Student: An arginine stands out beside a patch of leucines and valines on this target, an AAA+ ATPase domain-containing protein. The target's sequence is: MASVILYGPPGSGKTTLAALVSQATGRRFEALSALSAGVKEVRAVIDEARRGLLAGEQTVLFIDEVHRFSKTQQDALLSAVENRVVLLVAATTENPSFAVVAPLLSRSLILQLRPLTPTTFGSSCSVRSRIPAGSAGAWW

The starting binder, an 89-residue minibinder, is: SLSNSELRKELSSYMKKHGISHLQLAQFMFELWADEGDEITREQYYKIVELVFKKKDIEEMKREGDEELAKNNGKLPREVFYRIAAKYD

Predicted starting complex, target first:
Amino acid sequence: MASVILYGPPGSGKTTLAALVSQATGRRFEALSALSAGVKEVRAVIDEARRGLLAGEQTVLFIDEVHRFSKTQQDALLSAVENRVVLLVAATTENPSFAVVAPLLSRSLILQLRPLTPTTFGSSCSVRSRIPAGSAGAWW
Amino acid sequence: SLSNSELRKELSSYMKKHGISHLQLAQFMFELWADEGDEITREQYYKIVELVFKKKDIEEMKREGDEELAKNNGKLPREVFYRIAAKYD
């Protein structure tokens, strides 16, 4: 498996998770946003990762909002992933079946993330429990 | 960079805040280390166990993993790892 897709709403901490796990596994972490990165920026990071491989350095490339990359931009990632130049972690708020080109999707572990679950909620008084009830990140 | 103790604290906080399970986080770390391979080393398995799972479970998970490592030439296959991790999720 050559890539990971983090699928979840805004505020689910996708970049933070990718950075923590990259650090925990001893990999270099490079992050790009599809909102602001073009083909040149992607290519530059891939070239740096390829040079890092010569020194024994492995790179996680994180792409935030990957659904905003065109098919051409996603196709540019495929070669680097297939040749093991980078390990891709792609983040999206959209359904991966529509957000990610099939070759990347078929190579990916999909992790579905959630925002913090509130204990309350706009409910009536009687449903407010204990969060101990009623409070704190209970029951998760 | 963070120490292992600091990494464990940050990962634990993240799991609570965002509802990621021990299994999901363990799978992510496995896939980064296994890459195209279907397996990880004993050292990689131990680090996942120590960073991701509850302290009360760590020693049993290590013992269970060591039994499987012995059966698999010192490597832990994906399906075996996922099975153990799911048990302690």

Tutor: That is the target's Arg27, in a loop following a helix. The binder lies against that helix and the neighbouring strands. Every structure and binding effect here, however plausible, is computed rather than measured. Each step makes substitutions in the template, the best binder so far.

Student: We begin with Leu51 to Arg. In the binder's third helix, this leucine grazes target Ala24. Is the variant predicted to be affinity-enhancing, affinity-reducing or neutral?

Tutor: Affinity-reducing, so the template stays. Arginine hydrogen-bonds to the backbone of target Ala24, but binder Lys47 loses its bond there, and binder Asp35 loses one to target Met1. The new bond may merely replace an existing one.

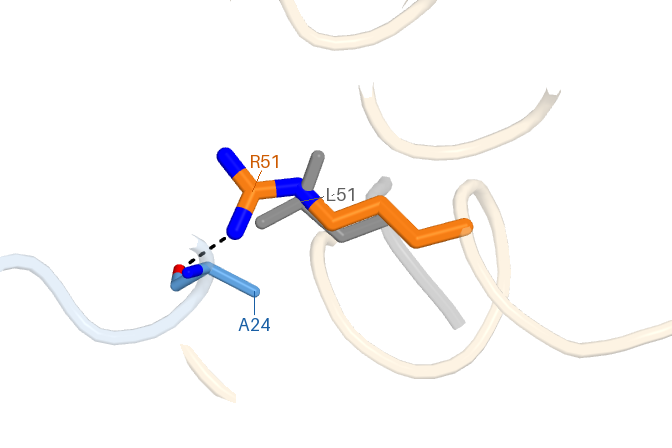
Leu51 to Arg beside target Ala24, with the old side chain gray, the new one orange and target residues blue. These views use one predicted model apiece and draw its polar contacts as dashes; a bond that most other predictions lack is treated as absent in the text.

Student: Loop residue Asp35 is the one that bonds to target Met1, backbone to backbone. Predicted gain, loss or no change from Asp35 to Leu?

Tutor: No change, and it is not kept. Leucine rests against target Leu87, perhaps offsetting the bond it gives up.

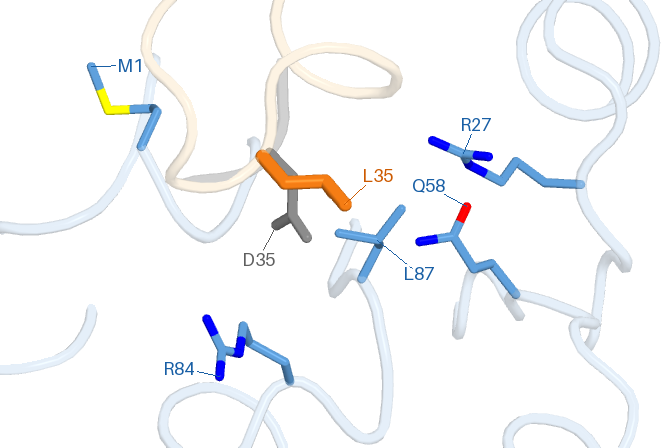
Asp35 to Leu, with target Met1, Arg27, Arg84 and Leu87.

Student: In the first helix, Leu11 touches target Leu20 and Lys17 touches target Leu116. Will Leu11 to Lys with Lys17 to Ile let the modelled binder engage more strongly?

Tutor: No, much less strongly, so both are dropped. Each keeps its partner, but binder Phe28 loses target Leu6 and Ala18. A charge against target Leu20 could be costly, though the pair cannot be separated.

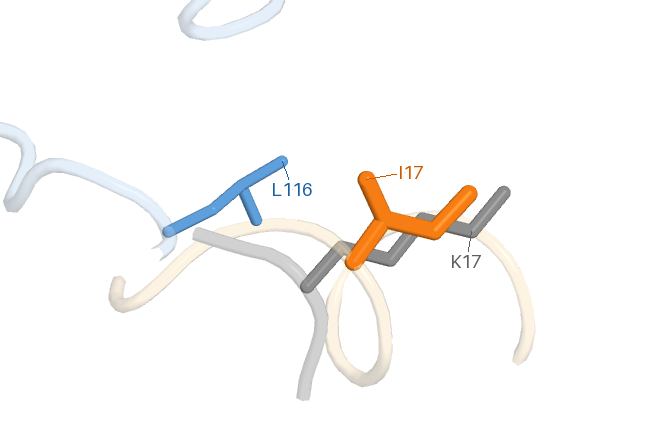
Lys17 to Ile beside target Leu116.

Student: Leu32, in the second helix, contacts target Val21, Thr25, Val60 and Leu87, and its backbone bonds to target Arg27. How do the predictions classify Leu32 to Val?

Tutor: As affinity-enhancing, and this becomes the template. Valine keeps the bond and sits against target Thr25, Arg27 and Leu87. Binder Met29 now reaches target Val21, and binder Asp35 forms a salt bridge with target Arg27. The shorter side chain may let its neighbours settle closer.

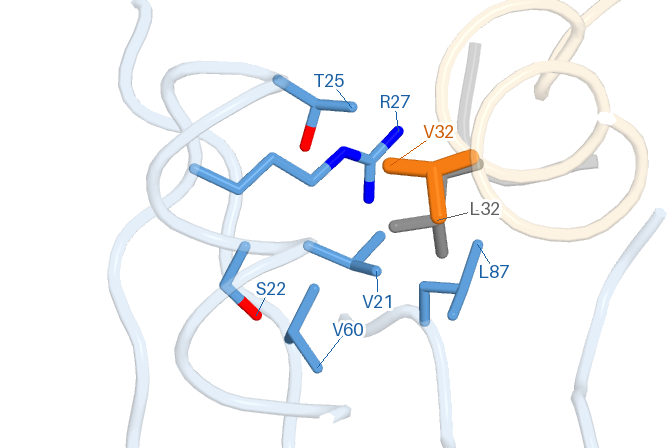
Leu32 to Val, with target Val21, Thr25, Arg27, Val60 and Leu87.

Student: Leu25, on the same helix, only brushes target Leu17 and Val21. Computed gain or loss from Leu25 to Ser?

Tutor: A large loss, so leucine stays. Serine just skims target Leu17, and the binder shifts position, rearranging its hydrogen bonds. Leucine's nonpolar bulk probably supports the interface despite its light contact.

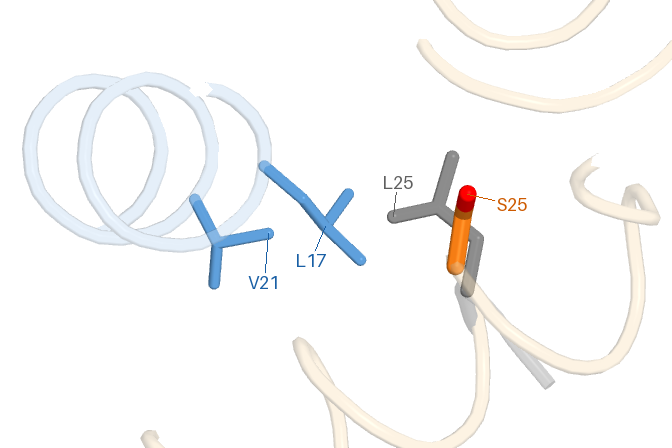
Leu25 to Ser, with target Leu17 and Val21.

Student: Glu10 lies against target Leu20, and Glu31 against target Met1. Is stronger engagement expected from Glu10 to Val with Glu31 to Thr?

Tutor: Yes, and both enter the template. Val10 keeps target Leu20, while Thr31 meets target Val4. Binder Ala34 gains a backbone bond to target Arg84 and binder Arg78 reaches target Met1, though the Asp35 salt bridge goes. Removing charge from nonpolar surfaces plausibly helps, but neither substitution can be credited alone.

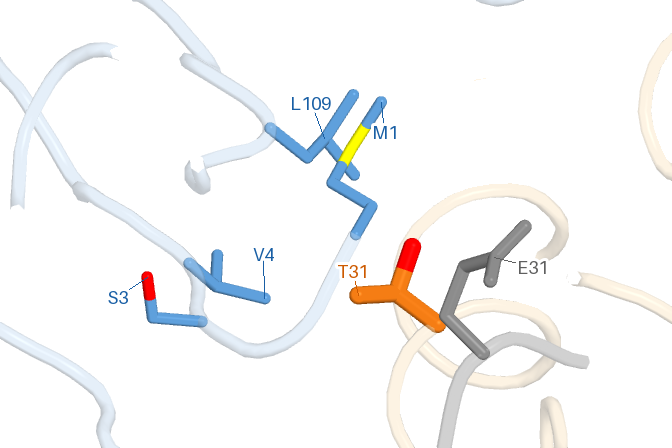
Glu31 to Thr, with target Met1, Ser3, Val4 and Leu109.

Student: Loop residue Glu36 leans on target Arg84. Which predicted class does Glu36 to Asp fall into?

Tutor: Affinity-reducing, so it is dropped. Aspartate makes a salt bridge with target Arg84 and bonds to the backbone of target Met1. However, binder Ala34 loses its bond and binder His18 loses target Leu116. The shorter acid may get its contacts at the expense of the wider fit.

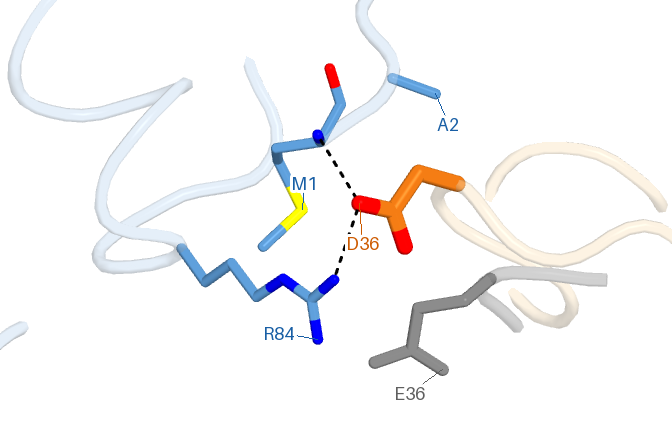
Asp36 replacing Glu36, with target Met1, Ala2 and Arg84.

Student: Met29, in the second helix, covers target Ala24 and Thr25. Predicted gain, loss or no change from Met29 to Arg?

Tutor: A large loss, and methionine stays. Arginine touches target Val21 instead, while binder Leu2, Phe28 and Trp33 each lose an interaction. A long, charged side chain probably fits poorly against this uncharged face of the target's helix.

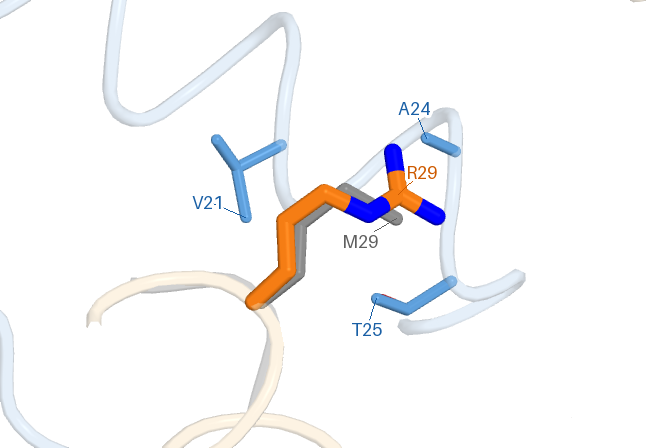
Met29 to Arg, with target Val21, Ala24 and Thr25.

Student: Phe28 nestles among target Val4, Leu6, Leu17, Ala18, Val21, Val89 and Leu111. Will Phe28 to Met make the modelled binder hold more strongly?

Tutor: No, about as strongly, so the template stands. Methionine reaches all of these except Leu6 and Ala18. The pocket seems to accept a flexible hydrophobic chain in place of a ring.

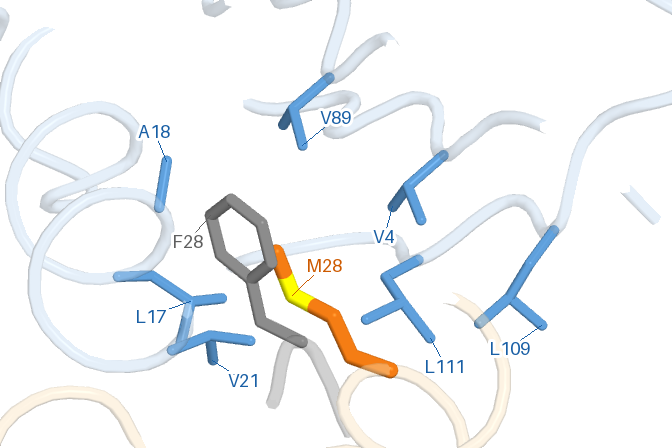
Phe28 to Met, with target Val4, Leu17, Ala18, Val21, Val89 and Leu111.

Student: Back to Lys17, against target Leu116. How is Lys17 to Glu classified in the predictions?

Tutor: Neutral, and not adopted. Glutamate keeps target Leu116 and adds Thr120, so the sign of the charge seems unimportant. That hints that Leu11 to Lys caused the earlier loss, although isoleucine at 17 is untested alone.

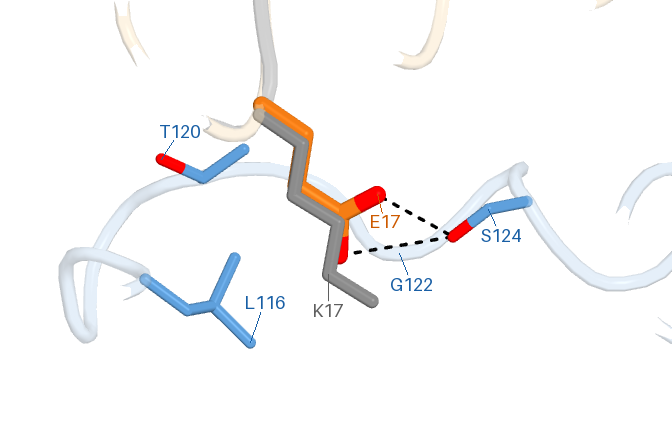
Lys17 to Glu, with the old binder laid onto the new pose, near target Leu116 and Thr120.

Student: Leu25 again, lightly touching target Leu17 and Val21. What gain or loss is computed for Leu25 to Met?

Tutor: Essentially none, so leucine remains. Methionine settles against target Leu17. Considered alongside serine, this suggests that the position needs a sizeable nonpolar side chain.

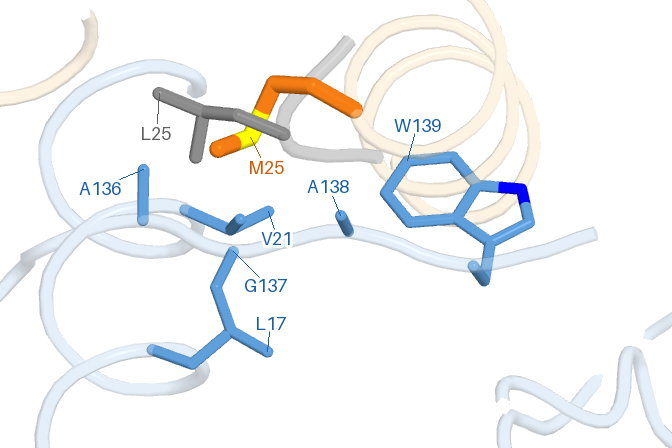
Leu25 to Met, with target Leu17 and Val21.

Student: Gln24, in the second helix, bonds to the backbone of target Gln112. Should we expect stronger engagement from Gln24 to Leu?

Tutor: No, about the same, and it is not kept. Leucine contacts target Leu111, Leu113, Cys125 and Val127. The added packing may just balance the lost hydrogen bond.

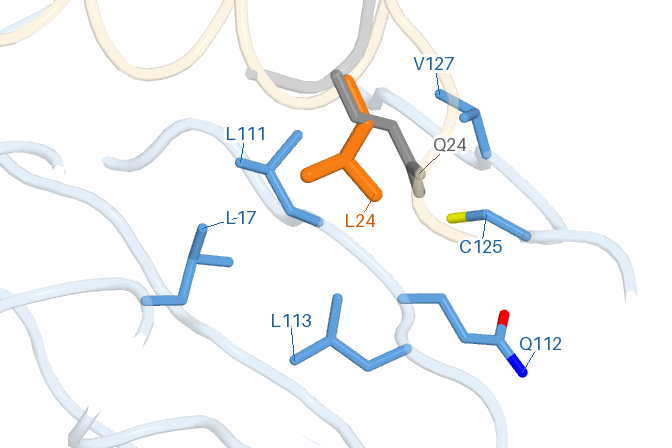
Gln24 to Leu, with target Leu111, Gln112, Leu113, Cys125 and Val127.

Student: Glu79, in the fifth helix, has no lasting contact with the target. What is the predicted class of Glu79 to Ser?

Tutor: Neutral, leaving the template unchanged. Serine makes no lasting contact either, which probably explains it.

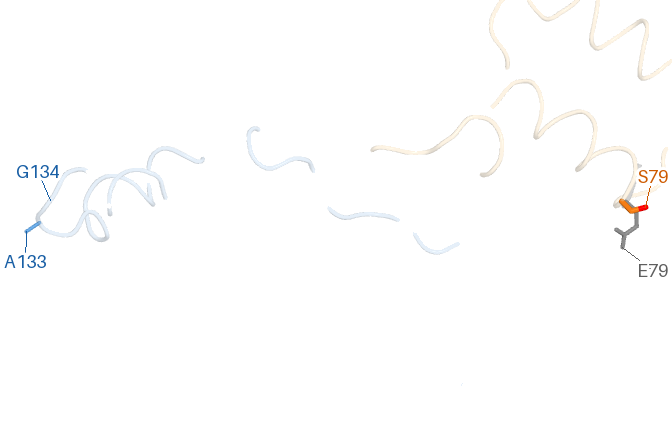
Glu79 to Ser, with target Ala133 and Gly134.

Student: Val32 sits against target Thr25, Arg27 and Leu87. Predicted gain, loss or no change from Val32 to Glu?

Tutor: A loss, so valine stays. Glutamate hydrogen-bonds to target Ser22 and Thr25, but also lies against target Val21 and Leu87. Partly burying a charge probably costs more than those bonds repay.

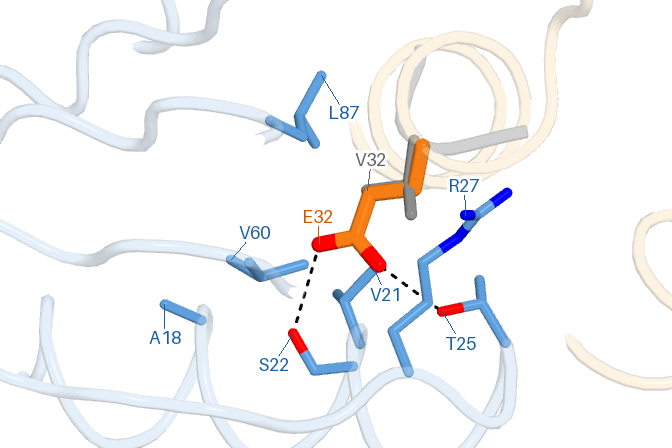
Val32 to Glu, with target Val21, Ser22, Thr25, Arg27 and Leu87.

Student: Met29 covers target Ala24 and Thr25, and Lys47 bonds to the backbone of that alanine. Will Met29 to Ile with Lys47 to Arg strengthen the modelled binding?

Tutor: No, it is about as strong, and neither is kept. Isoleucine moves to target Val21, and Arg47 makes no lasting contact. Arginine at 29 also reached that valine, so its charge or length is the likelier problem. The Lys47 bond looks dispensable here, so its loss may not explain the Leu51 result.

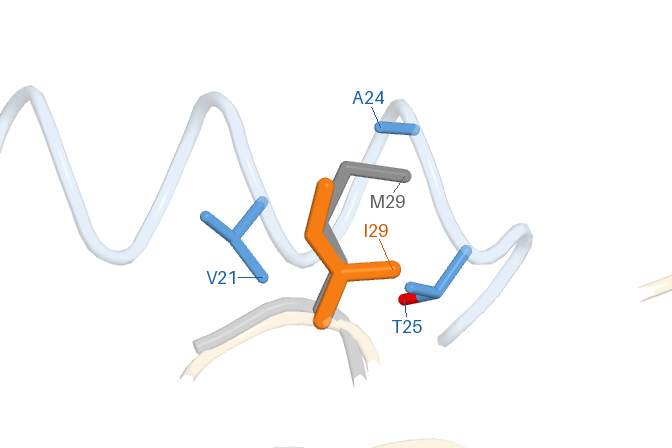
Met29 to Ile, with target Val21, Ala24 and Thr25.

Student: Loop residue Ser21 has no regular target partner, while Trp33 rests on target Thr25 and bonds to its backbone. How do the predictions class Ser21 to Thr with Trp33 to Leu?

Tutor: As neutral, so the template holds. Thr21 still has no partner, and Leu33 covers target Thr25 without the bond. Nonpolar cover may be enough there.

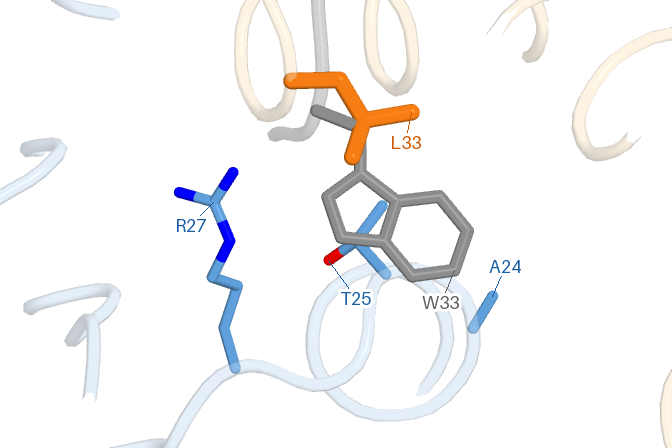
Trp33 to Leu, with target Ala24, Thr25 and Arg27.

Student: Now Ser21 to Phe with Val32 to Asp. The serine is free of the target, and the valine touches target Thr25, Arg27 and Leu87. Computed gain or loss?

Tutor: A large loss, and both are dropped. Phe21 reaches target Ser126. Asp32 bonds to target Thr25 and forms a salt bridge with target Arg27, yet lies against target Val21 and Leu87. Buried charge is again a suspect, though the phenylalanine may contribute.

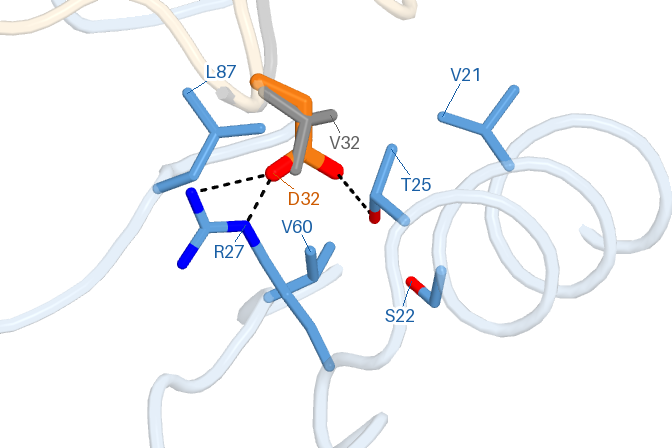
Val32 to Asp, with target Val21, Thr25, Arg27 and Leu87.

Student: Tyr82, in the fifth helix, grazes target Leu109. Is Tyr82 to Leu predicted to engage more strongly?

Tutor: No, about as strongly, so tyrosine stays. Leucine has no lasting contact, suggesting that the original touch adds little.

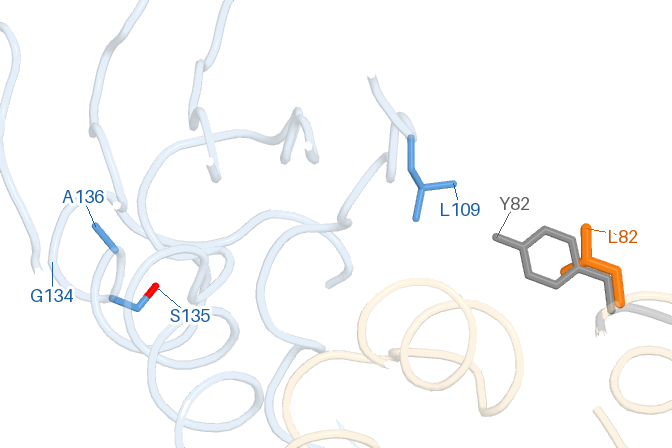
Tyr82 to Leu, with target Leu109, Gly134, Ser135 and Ala136.

Student: Which design comes out best overall?

Tutor: The one carrying Glu10 to Val, Glu31 to Thr and Leu32 to Val. It is predicted to bind far better than the start, with a confidently modelled interface. Its sequence is: SLSNSELRKVLSSYMKKHGISHLQLAQFMFTVWADEGDEITREQYYKIVELVFKKKDIEEMKREGDEELAKNNGKLPREVFYRIAAKYD

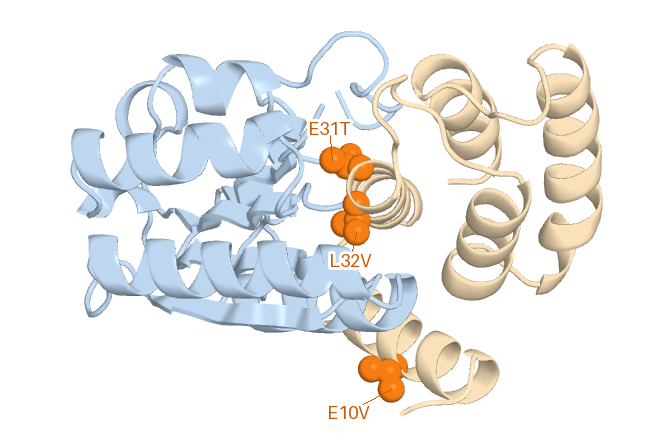
The whole final complex, with the target pale blue, the binder pale orange and the side chains that differ from the start as orange spheres.

Student: So what does this target want from a binder?

Tutor: The predictions favor a largely nonpolar face along the binder's second helix. That means Phe or Met at 28 in the pocket around target Val21 and Val89, Leu or Met at 25, a hydrophobic residue at 29, and compact valine at 32. They also favor uncharged Val10 and Thr31, as a pair, and keeping Leu11 against target Leu20.

Around this core, binder Tyr14 and His18 bond to the backbone of target Gly13 and Ser12, though neither is varied. At 36, glutamate is favored over aspartate beside target Arg84. Binder positions 17, 24, 35, 79 and 82 look more tolerant.

The predictions argue against serine at 25, arginine at 29 or 51, and acids at 32, even with target Arg27 so close. On this surface, an added hydrogen bond or salt bridge does not appear to make up for disturbing the nonpolar fit.